# A helical minibinder against a Listeria TfoX/Sxy protein

The starting design was a 92-residue minibinder modelled with two helices lying against its target, a TfoX/Sxy family protein from Listeria booriae.

Target sequence: MITLEEMPNIGDVLATRLRAAGIETPQELKRYGACLAFEKALLSYPDACVNMLFALEGAIQNIRWHQLSSSTKKELRQFYEEVKPTT

Starting design: SMTTLLIYLAVLRRLFRFIREYRRRERRGEYPAGNPAEAEEALEAKREAIEIAVEIVQVVKGDPAAIDFLLEALDDEDRKDFQDLLEEQARQ

Modelled complex:
């Protein structure tokens, strides 16, 4: 069984945020998907930024987030703008 | 804080729309009856969306000002869904 920290893009800080949001395992993260996981994290961490969203999707795809396709990044940015906190 | 309430508003709008679309597609038979894995994934996603919406309700249910803000800001369909969820959670 691998841990969240063993997934790409997920370090100690992101893993702590995911666990605080109730997402404790790679299987749970993959089940939620990046968008629902990000929304869950936003409830506890309203300052979460788009890089966190990219990190989550990259982790699910088992790639570094810089390797996400242009179409995936565009879709994630559109979602992020929909749920982004206003200032 | 206002930032937190704006996040709840945005997340609730997206989640209620997602849940209503799932239910609409289910009624139309658009989820493949012949593809159980795909149907199970969609049902699981709906359950997870409801879980997040419930989490928001649990946070705001003791805060009348937050409830009033969300009720005022949500459109008619989302407001009805929010009110239904508030009532369900009050019974528990």
């Amino acid at each position: 069984m691998i841990t969240l920290e063993e997934m790409p893009n997920i370090g100690d800080v992101l893993a702590t945020r995911l666990r605080a949001a109730g997402i404790e395992t790679p299987q749970e993260l993959k089940r939620y998907g990046a968008c629902l996981a990000f929304e869950k994290a936003l409830l506890s961490y309203p300052d979460a930024c788009v890089n966190m969203l990219f990190a989550l999707e990259g982790a699910i795809q088992n790639i570094r987030w810089h390797q996400l396709s242009s179409s995936t990044k565009k879709e994630l940015r559109q979602f992020y703008e929909e749920v982004k906190p206003t200032t | 804080s206002m930032t937190t309430l704006l996040i709840y508003l945005a997340v609730l709008r997206r989640l209620f729309r997602f849940i209503r679309e799932y239910r609409r597609r289910e009624r139309r038979g658009e989820y493949p009856a012949g593809n159980p894995a795909e149907a199970e994934e969609a049902l699981e996603a709906k359950r997870e969306a409801i879980e997040i919406a419930v989490e928001i309700v649990q946070v705001v249910k003791g805060d009348p000002a937050a409830i009033d803000f969300l009720l005022e800001a949500l459109d008619d369909e989302d407001r009805k869904d929010f009110q239904d969820l508030l009532e369900e959670q009050a019974r528990q």

On the binder's first helix, Ile7, Tyr8, Ala10 and Val11 covered a largely nonpolar target patch that included Leu42, Leu43 and Val83, while Arg14 and Arg17 paired with target glutamates. The second helix ran from the target's Arg31 and Tyr32 past Leu36 to Lys40 and Leu43.

All structures and binding effects described here were computed, not measured. Each step was compared with the baseline, the best design up to that point, and substitutions were carried forward only where stated.

## Polar contacts and the flanks of the interface

The first step, Glu44Gln, removed the charge from a second-helix residue that formed a salt bridge with the target's Arg31. With it applied, predicted binding was maintained. The glutamine still rested against Arg31, suggesting that the ion pair added little.

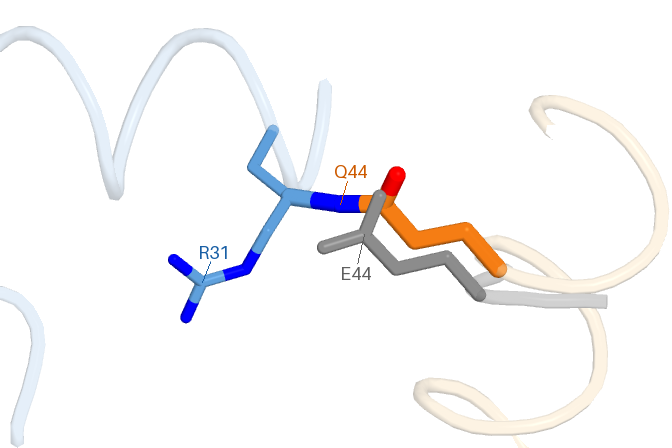
Glu44Gln beside target Arg31, with the old side chain in gray, the new one in orange and target residues in blue. In every panel, a dashed line is a polar contact in that particular model; only those that persist from model to model count as bonds in the text.

Ile19Val shortened a first-helix residue that had no consistent contact with the target. Modelling suggested far poorer binding, and the variant could not be placed reliably. The contacts did not explain this, although the isoleucine may have supported the binder's own fold.

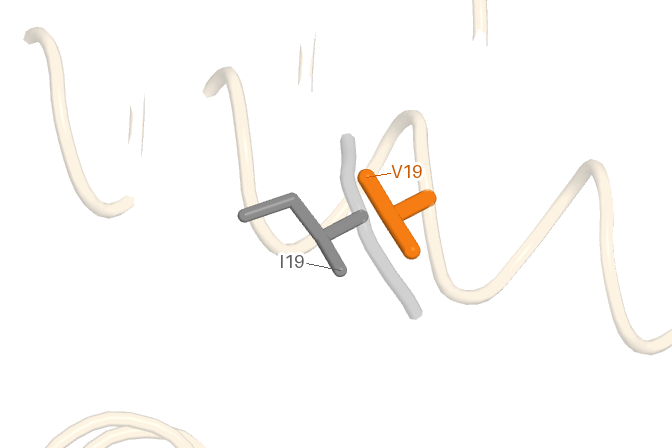
Ile19Val laid onto the baseline pose, with no target residue close enough to draw.

Glu55Lys reversed the charge of a second-helix residue that paired with the target's Lys40 and lay against Leu43. In the prediction, it appeared to compromise binding severely, leaving no well-defined complex. Repulsion between the new lysine and Lys40 was a plausible cause.

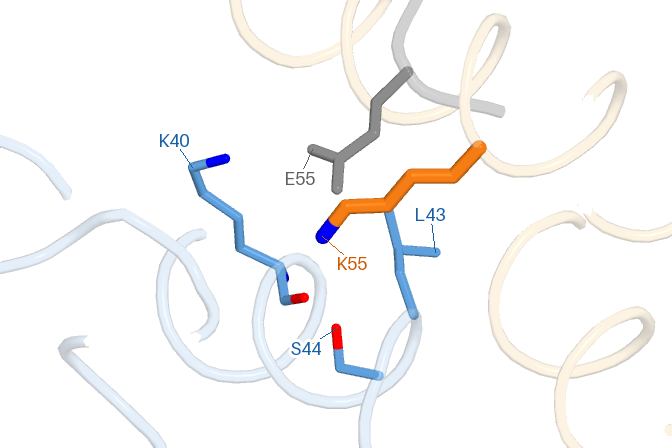
Glu55Lys laid onto the baseline pose near target Lys40, Leu43 and Ser44.

Arg17Leu replaced the first helix's salt-bridge partner for target Glu82. The variant was dropped, as it was predicted to bind far worse. Its position on the target was uncertain, but a nonpolar side chain probably suited this charged neighbourhood poorly.

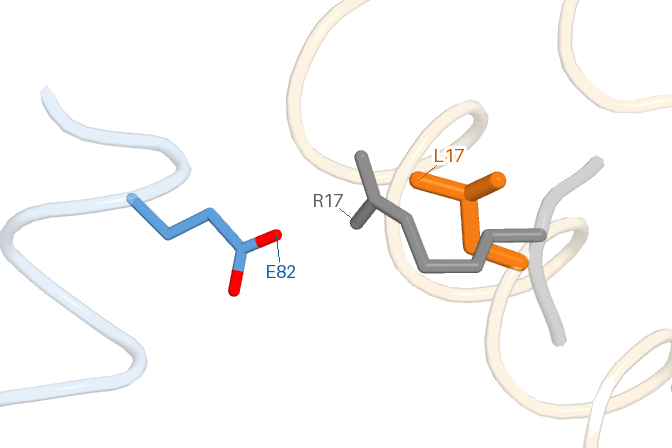
Arg17Leu superimposed on the baseline pose beside target Glu82.

Arg14Tyr+Ala45Tyr put a ring on each helix. Arg14 had formed a salt bridge with the target's Glu39 and lain against Phe79 and Glu82, whereas Ala45 only grazed Leu36. With both changes, the binder was expected to bind far less avidly, and no dependable arrangement emerged. Lost charge pairing or crowding could have been responsible, and the two substitutions were not tested separately.

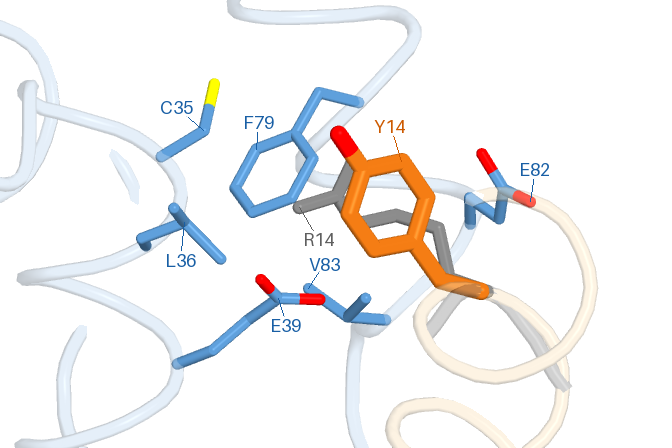
Arg14Tyr laid onto the baseline pose among target Glu39, Phe79, Glu82 and Val83.

Glu51Ala trimmed a second-helix side chain that hydrogen-bonded to the target's Tyr32. The calculation flagged it as possibly neutral for affinity. Alanine made no lasting contact, so the bond seemed dispensable, as is common where water can stand in for a polar partner.

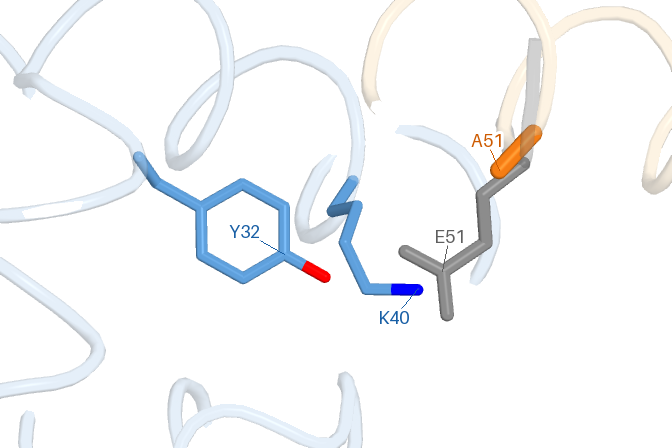
Glu51Ala near target Tyr32 and Lys40.

## Along the two contact helices

Ile7Phe enlarged a first-helix residue nestled against the target's Leu42, Pro46 and Pro85. With it applied, predicted binding was greatly reduced, and the binder found no convincing placement. A rigid ring was probably too large for a nonpolar site that accommodated isoleucine.

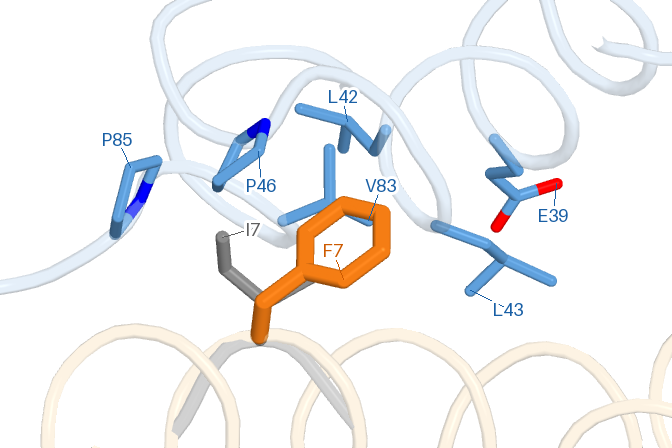
Ile7Phe laid onto the baseline pose among target Leu42, Leu43, Pro46 and Pro85.

Glu48Met+Glu55Phe exchanged two second-helix acids for nonpolar residues. Glu48 had leaned on the target's Arg31 and Tyr32, and Glu55 had engaged Lys40 and Leu43. Modelling suggested much poorer binding, with no trustworthy geometry. The earlier Glu55Lys result cast suspicion on position 55, but this pair could not settle the matter.

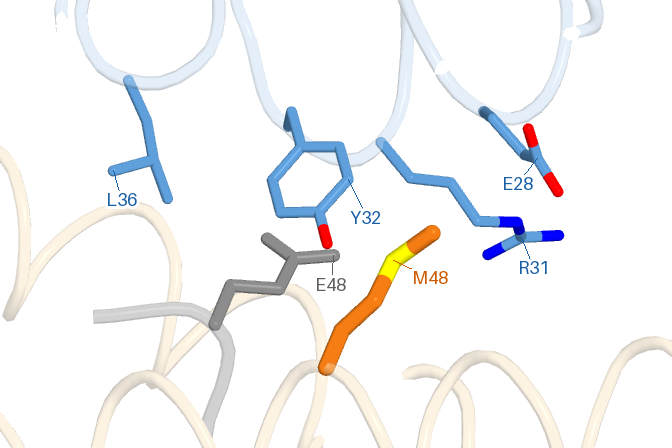
Glu48Met near target Glu28, Arg31, Tyr32 and Leu36.

Arg14Leu+Glu55Val placed aliphatic side chains where the binder had formed salt bridges with the target's Glu39 and Lys40. The pair appeared to compromise computed binding heavily, and the complex was left undefined. Removing a complementary charge from each helix was a possible reason, though their shares were unknown.

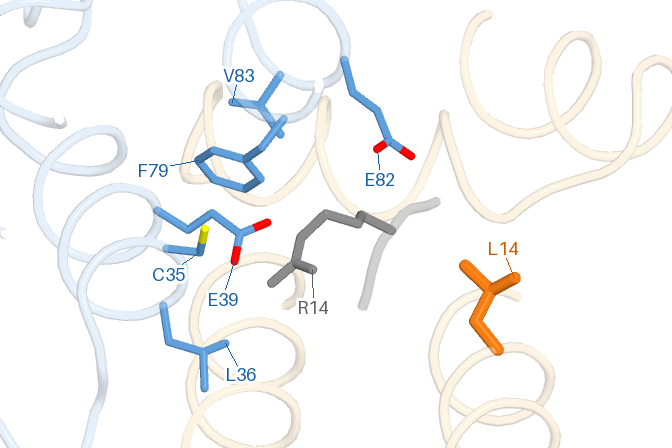
Arg14Leu superimposed on the baseline pose near target Glu39, Phe79 and Glu82.

## The surface around target Leu36

Ala49Leu added bulk at a second-helix position that only brushed the target's Leu36. The variant was set aside, being predicted to bind far worse. No reliable contacts could be assigned; perhaps there was room here for little more than a methyl group.

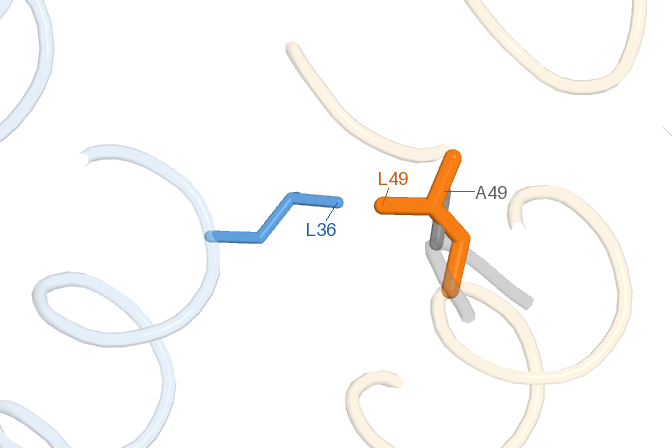
Ala49Leu beside target Leu36.

Glu48Phe put an aromatic ring in place of the acid lying against the target's Arg31 and Tyr32. With it, the binder was expected to bind far more avidly, and this variant became the baseline.

Phe48 kept contact with Tyr32 and reached the target's Ile23, Leu36 and Lys40. Burial of the ring among these side chains, including the hydrocarbon part of the lysine, probably accounted for the gain. Elsewhere, the binder's Phe18, Glu41 and Ile52 gained contacts with target Leu36, Arg31 and Leu43, respectively. The binder lost its Glu44 salt bridge and Glu51 hydrogen bond, both of which had already seemed expendable.

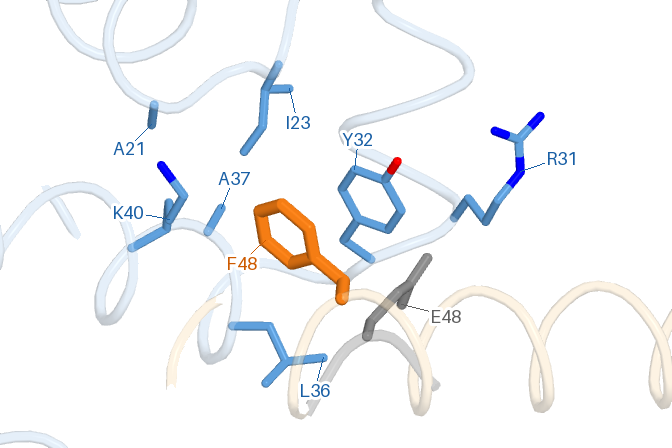
Glu48Phe among target Ile23, Arg31, Tyr32, Leu36 and Lys40.

Phe18His introduced a smaller, polar ring where the first helix now touched the target's Leu36. It was flagged for a large predicted loss of affinity, with no settled binding mode. Histidine may have weakened nonpolar packing against the leucine or within the binder itself.

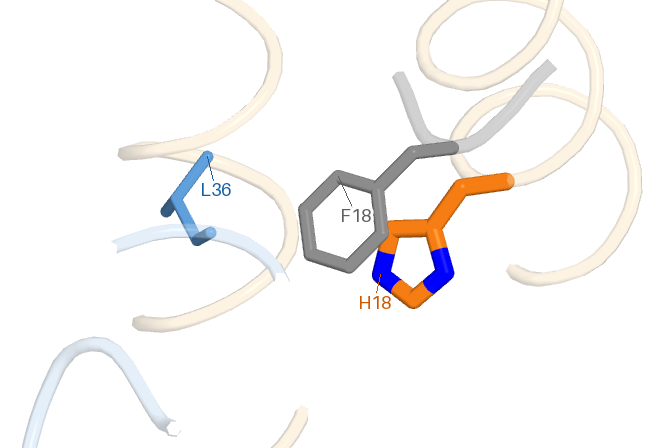
Phe18His beside target Leu36.

## The rim at target Leu43 and the central contacts

Val59Arg lengthened a second-helix residue that had made no persistent target contact. With it applied, predicted binding was enhanced, and the substitution was carried forward. Arg59 lay along the target's Leu43 and hydrogen-bonded to its backbone and to Ser44. The binder's Arg14 also gained a salt bridge to target Glu82, while Ile52 lost touch with Leu43. Arginine's reach and hydrogen-bond donors probably extended the interface in a way valine could not.

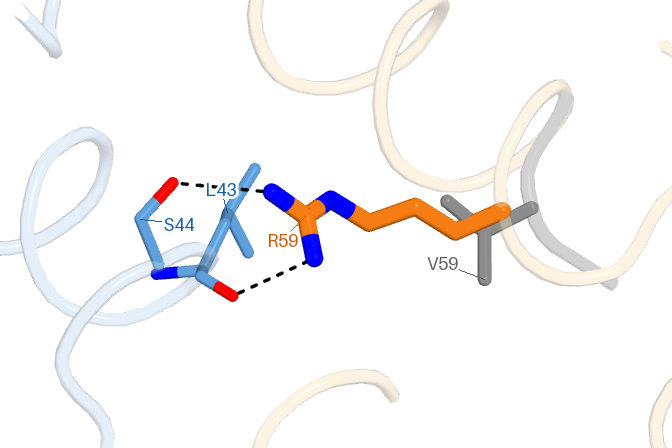
Val59Arg beside target Leu43 and Ser44.

Leu15Phe+Phe48Leu swapped residue types between the helices. Leu15 had only skimmed the target's Leu36 and Glu39, while Phe48 sat among Ile23, Tyr32, Leu36 and Lys40. Modelling suggested essentially unchanged binding, so the baseline stood.

Phe15 held no regular target contact, and Leu48 rested on Arg31 and Tyr32. The binder regained its Glu44 salt bridge and Glu51 hydrogen bond but lost the contact of Phe18 with target Leu36. Leucine may have been an adequate nonpolar substitute, with the polar bonds offsetting shallower packing, although a contribution from Phe15 could not be excluded.

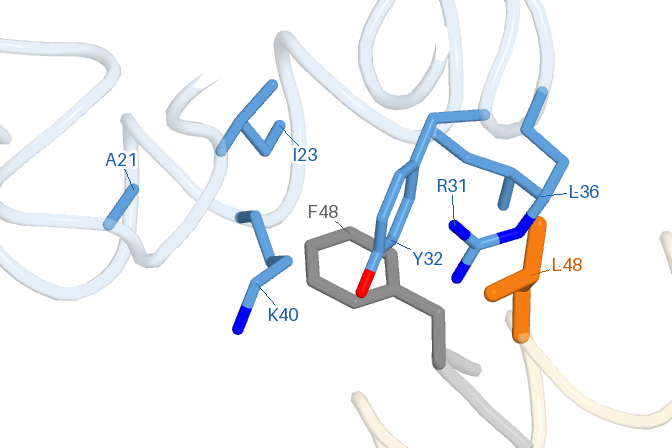
Phe48Leu among target Ile23, Arg31, Tyr32, Leu36 and Lys40.

Arg14Pro+Arg59Trp replaced two arginines, the first paired with the target's Glu39 and Glu82, the second bonded to Leu43 and Ser44. In the prediction, the pair appeared to compromise binding severely, and no credible complex formed. Proline would remove the salt bridges and could distort the first helix, while tryptophan might not reproduce arginine's hydrogen bonds; neither effect was isolated.

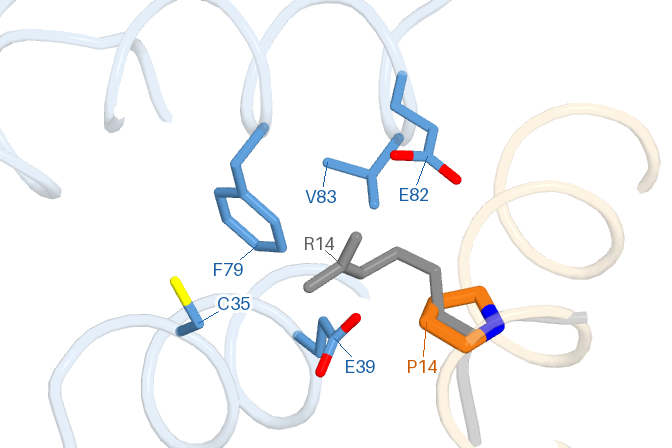
Arg14Pro laid onto the baseline pose near target Glu39, Phe79, Glu82 and Val83.

## Target Lys30 to Tyr32 and other edges

Glu41Arg+Ala45Gln changed positions one turn apart on the second helix. Glu41 had rested on the target's Arg31, and Ala45 had scarcely reached Arg31, Tyr32 and Leu36. The variant was predicted to bind better and was kept as the baseline.

Arg41 hydrogen-bonded to the target backbone at Lys30 and Arg31. Gln45 did so at Arg31 and Tyr32 and also lay against Tyr32 and Leu36, while the binder's Arg14 lost its salt bridge to Glu82. Carbonyls near the end of a helix often lack partners, so long side chains bearing donors probably suited this site. The credit belonged to the pair.

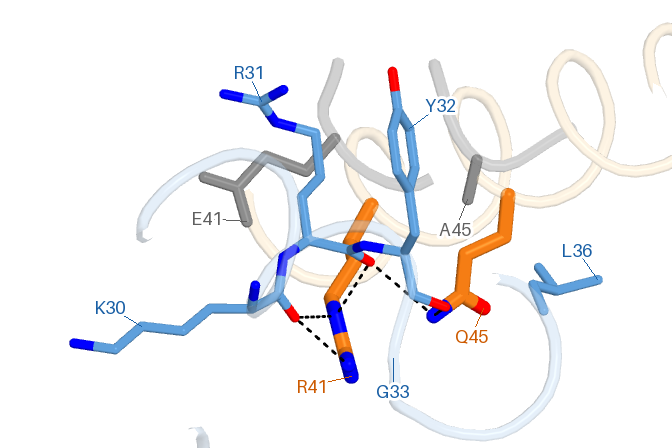
Glu41Arg+Ala45Gln beside target Lys30, Arg31, Tyr32, Gly33 and Leu36.

Arg17Lys exchanged the partner of target Glu82 for another basic residue. With it, the binder was expected to bind about as before, and the baseline was retained. Lys17 made no stable target contact, and the binder's Arg14 no longer lay against Glu82. Set beside Arg17Leu, this suggested that charge or polarity mattered more than the particular salt bridge, although the baselines differed.

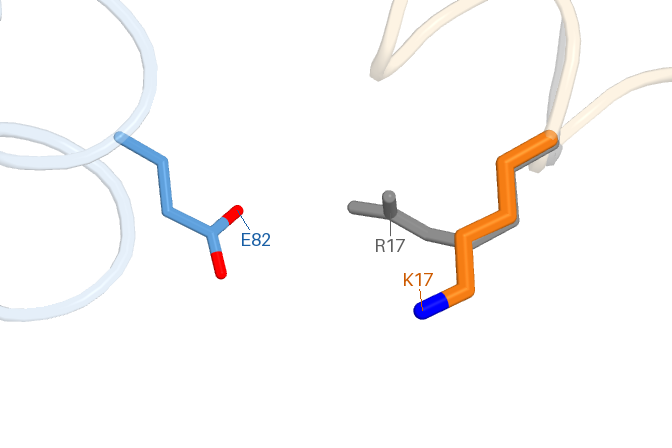
Arg17Lys near target Glu82.

Glu55Pro altered a residue that by now touched the target's Leu43 without pairing with Lys40. It was flagged for a predicted loss of affinity and was not kept. Pro55 hardly reached Leu43. The binder's Phe48 traded target Ile23 and Lys40 for Arg31, and Gln45 stopped packing against Tyr32, although Glu51 regained its hydrogen bond. Proline, which lacks a backbone amide hydrogen, probably disturbed the second helix and shifted its contacts.

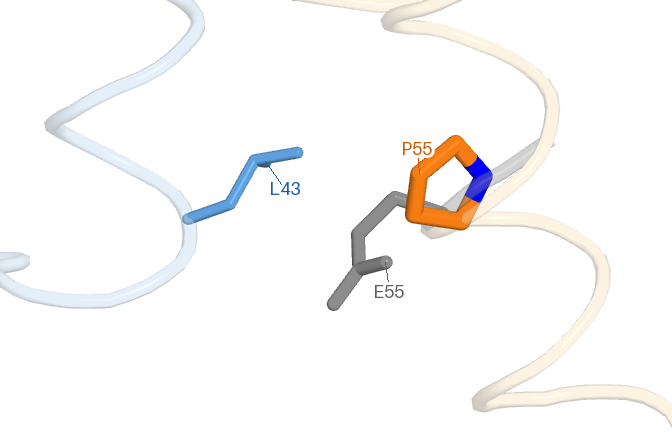
Glu55Pro beside target Leu43.

## The interface as a whole

The best design of the series carried Glu41Arg+Ala45Gln+Glu48Phe+Val59Arg and was predicted to bind far better than the starting design, with a confidently modelled interface.

Final design: SMTTLLIYLAVLRRLFRFIREYRRRERRGEYPAGNPAEAERALEQKRFAIEIAVEIVQRVKGDPAAIDFLLEALDDEDRKDFQDLLEEQARQ

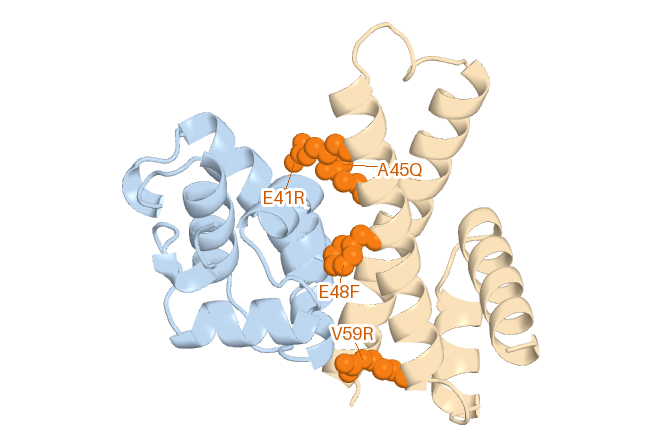
The whole final complex, with the target in pale blue, the binder in pale orange and side chains that differ from the start as orange spheres.

The predictions favored a nonpolar side chain at binder position 48, most clearly phenylalanine, facing the target's Ile23, Tyr32, Leu36 and Lys40. On either side they favored long hydrogen-bond donors that reached the target backbone: Arg41 together with Gln45, and Arg59. On the first helix they favored keeping aliphatic Ile7, nonpolar Phe18, Ile19 away from the contact surface, and a basic residue at 17. Arg14 opposite target Glu39 also seemed worth keeping, although it was never changed alone.

The binder's Glu44 and Glu51 tolerated the neutral replacements tried, whereas every variant lacking Glu55 fared worse. The predictions argued against extra bulk at positions 7 and 49, leucine at 17, a polar ring at 18, a shorter side chain at 19, a positive charge at 55, and proline within the contact helices.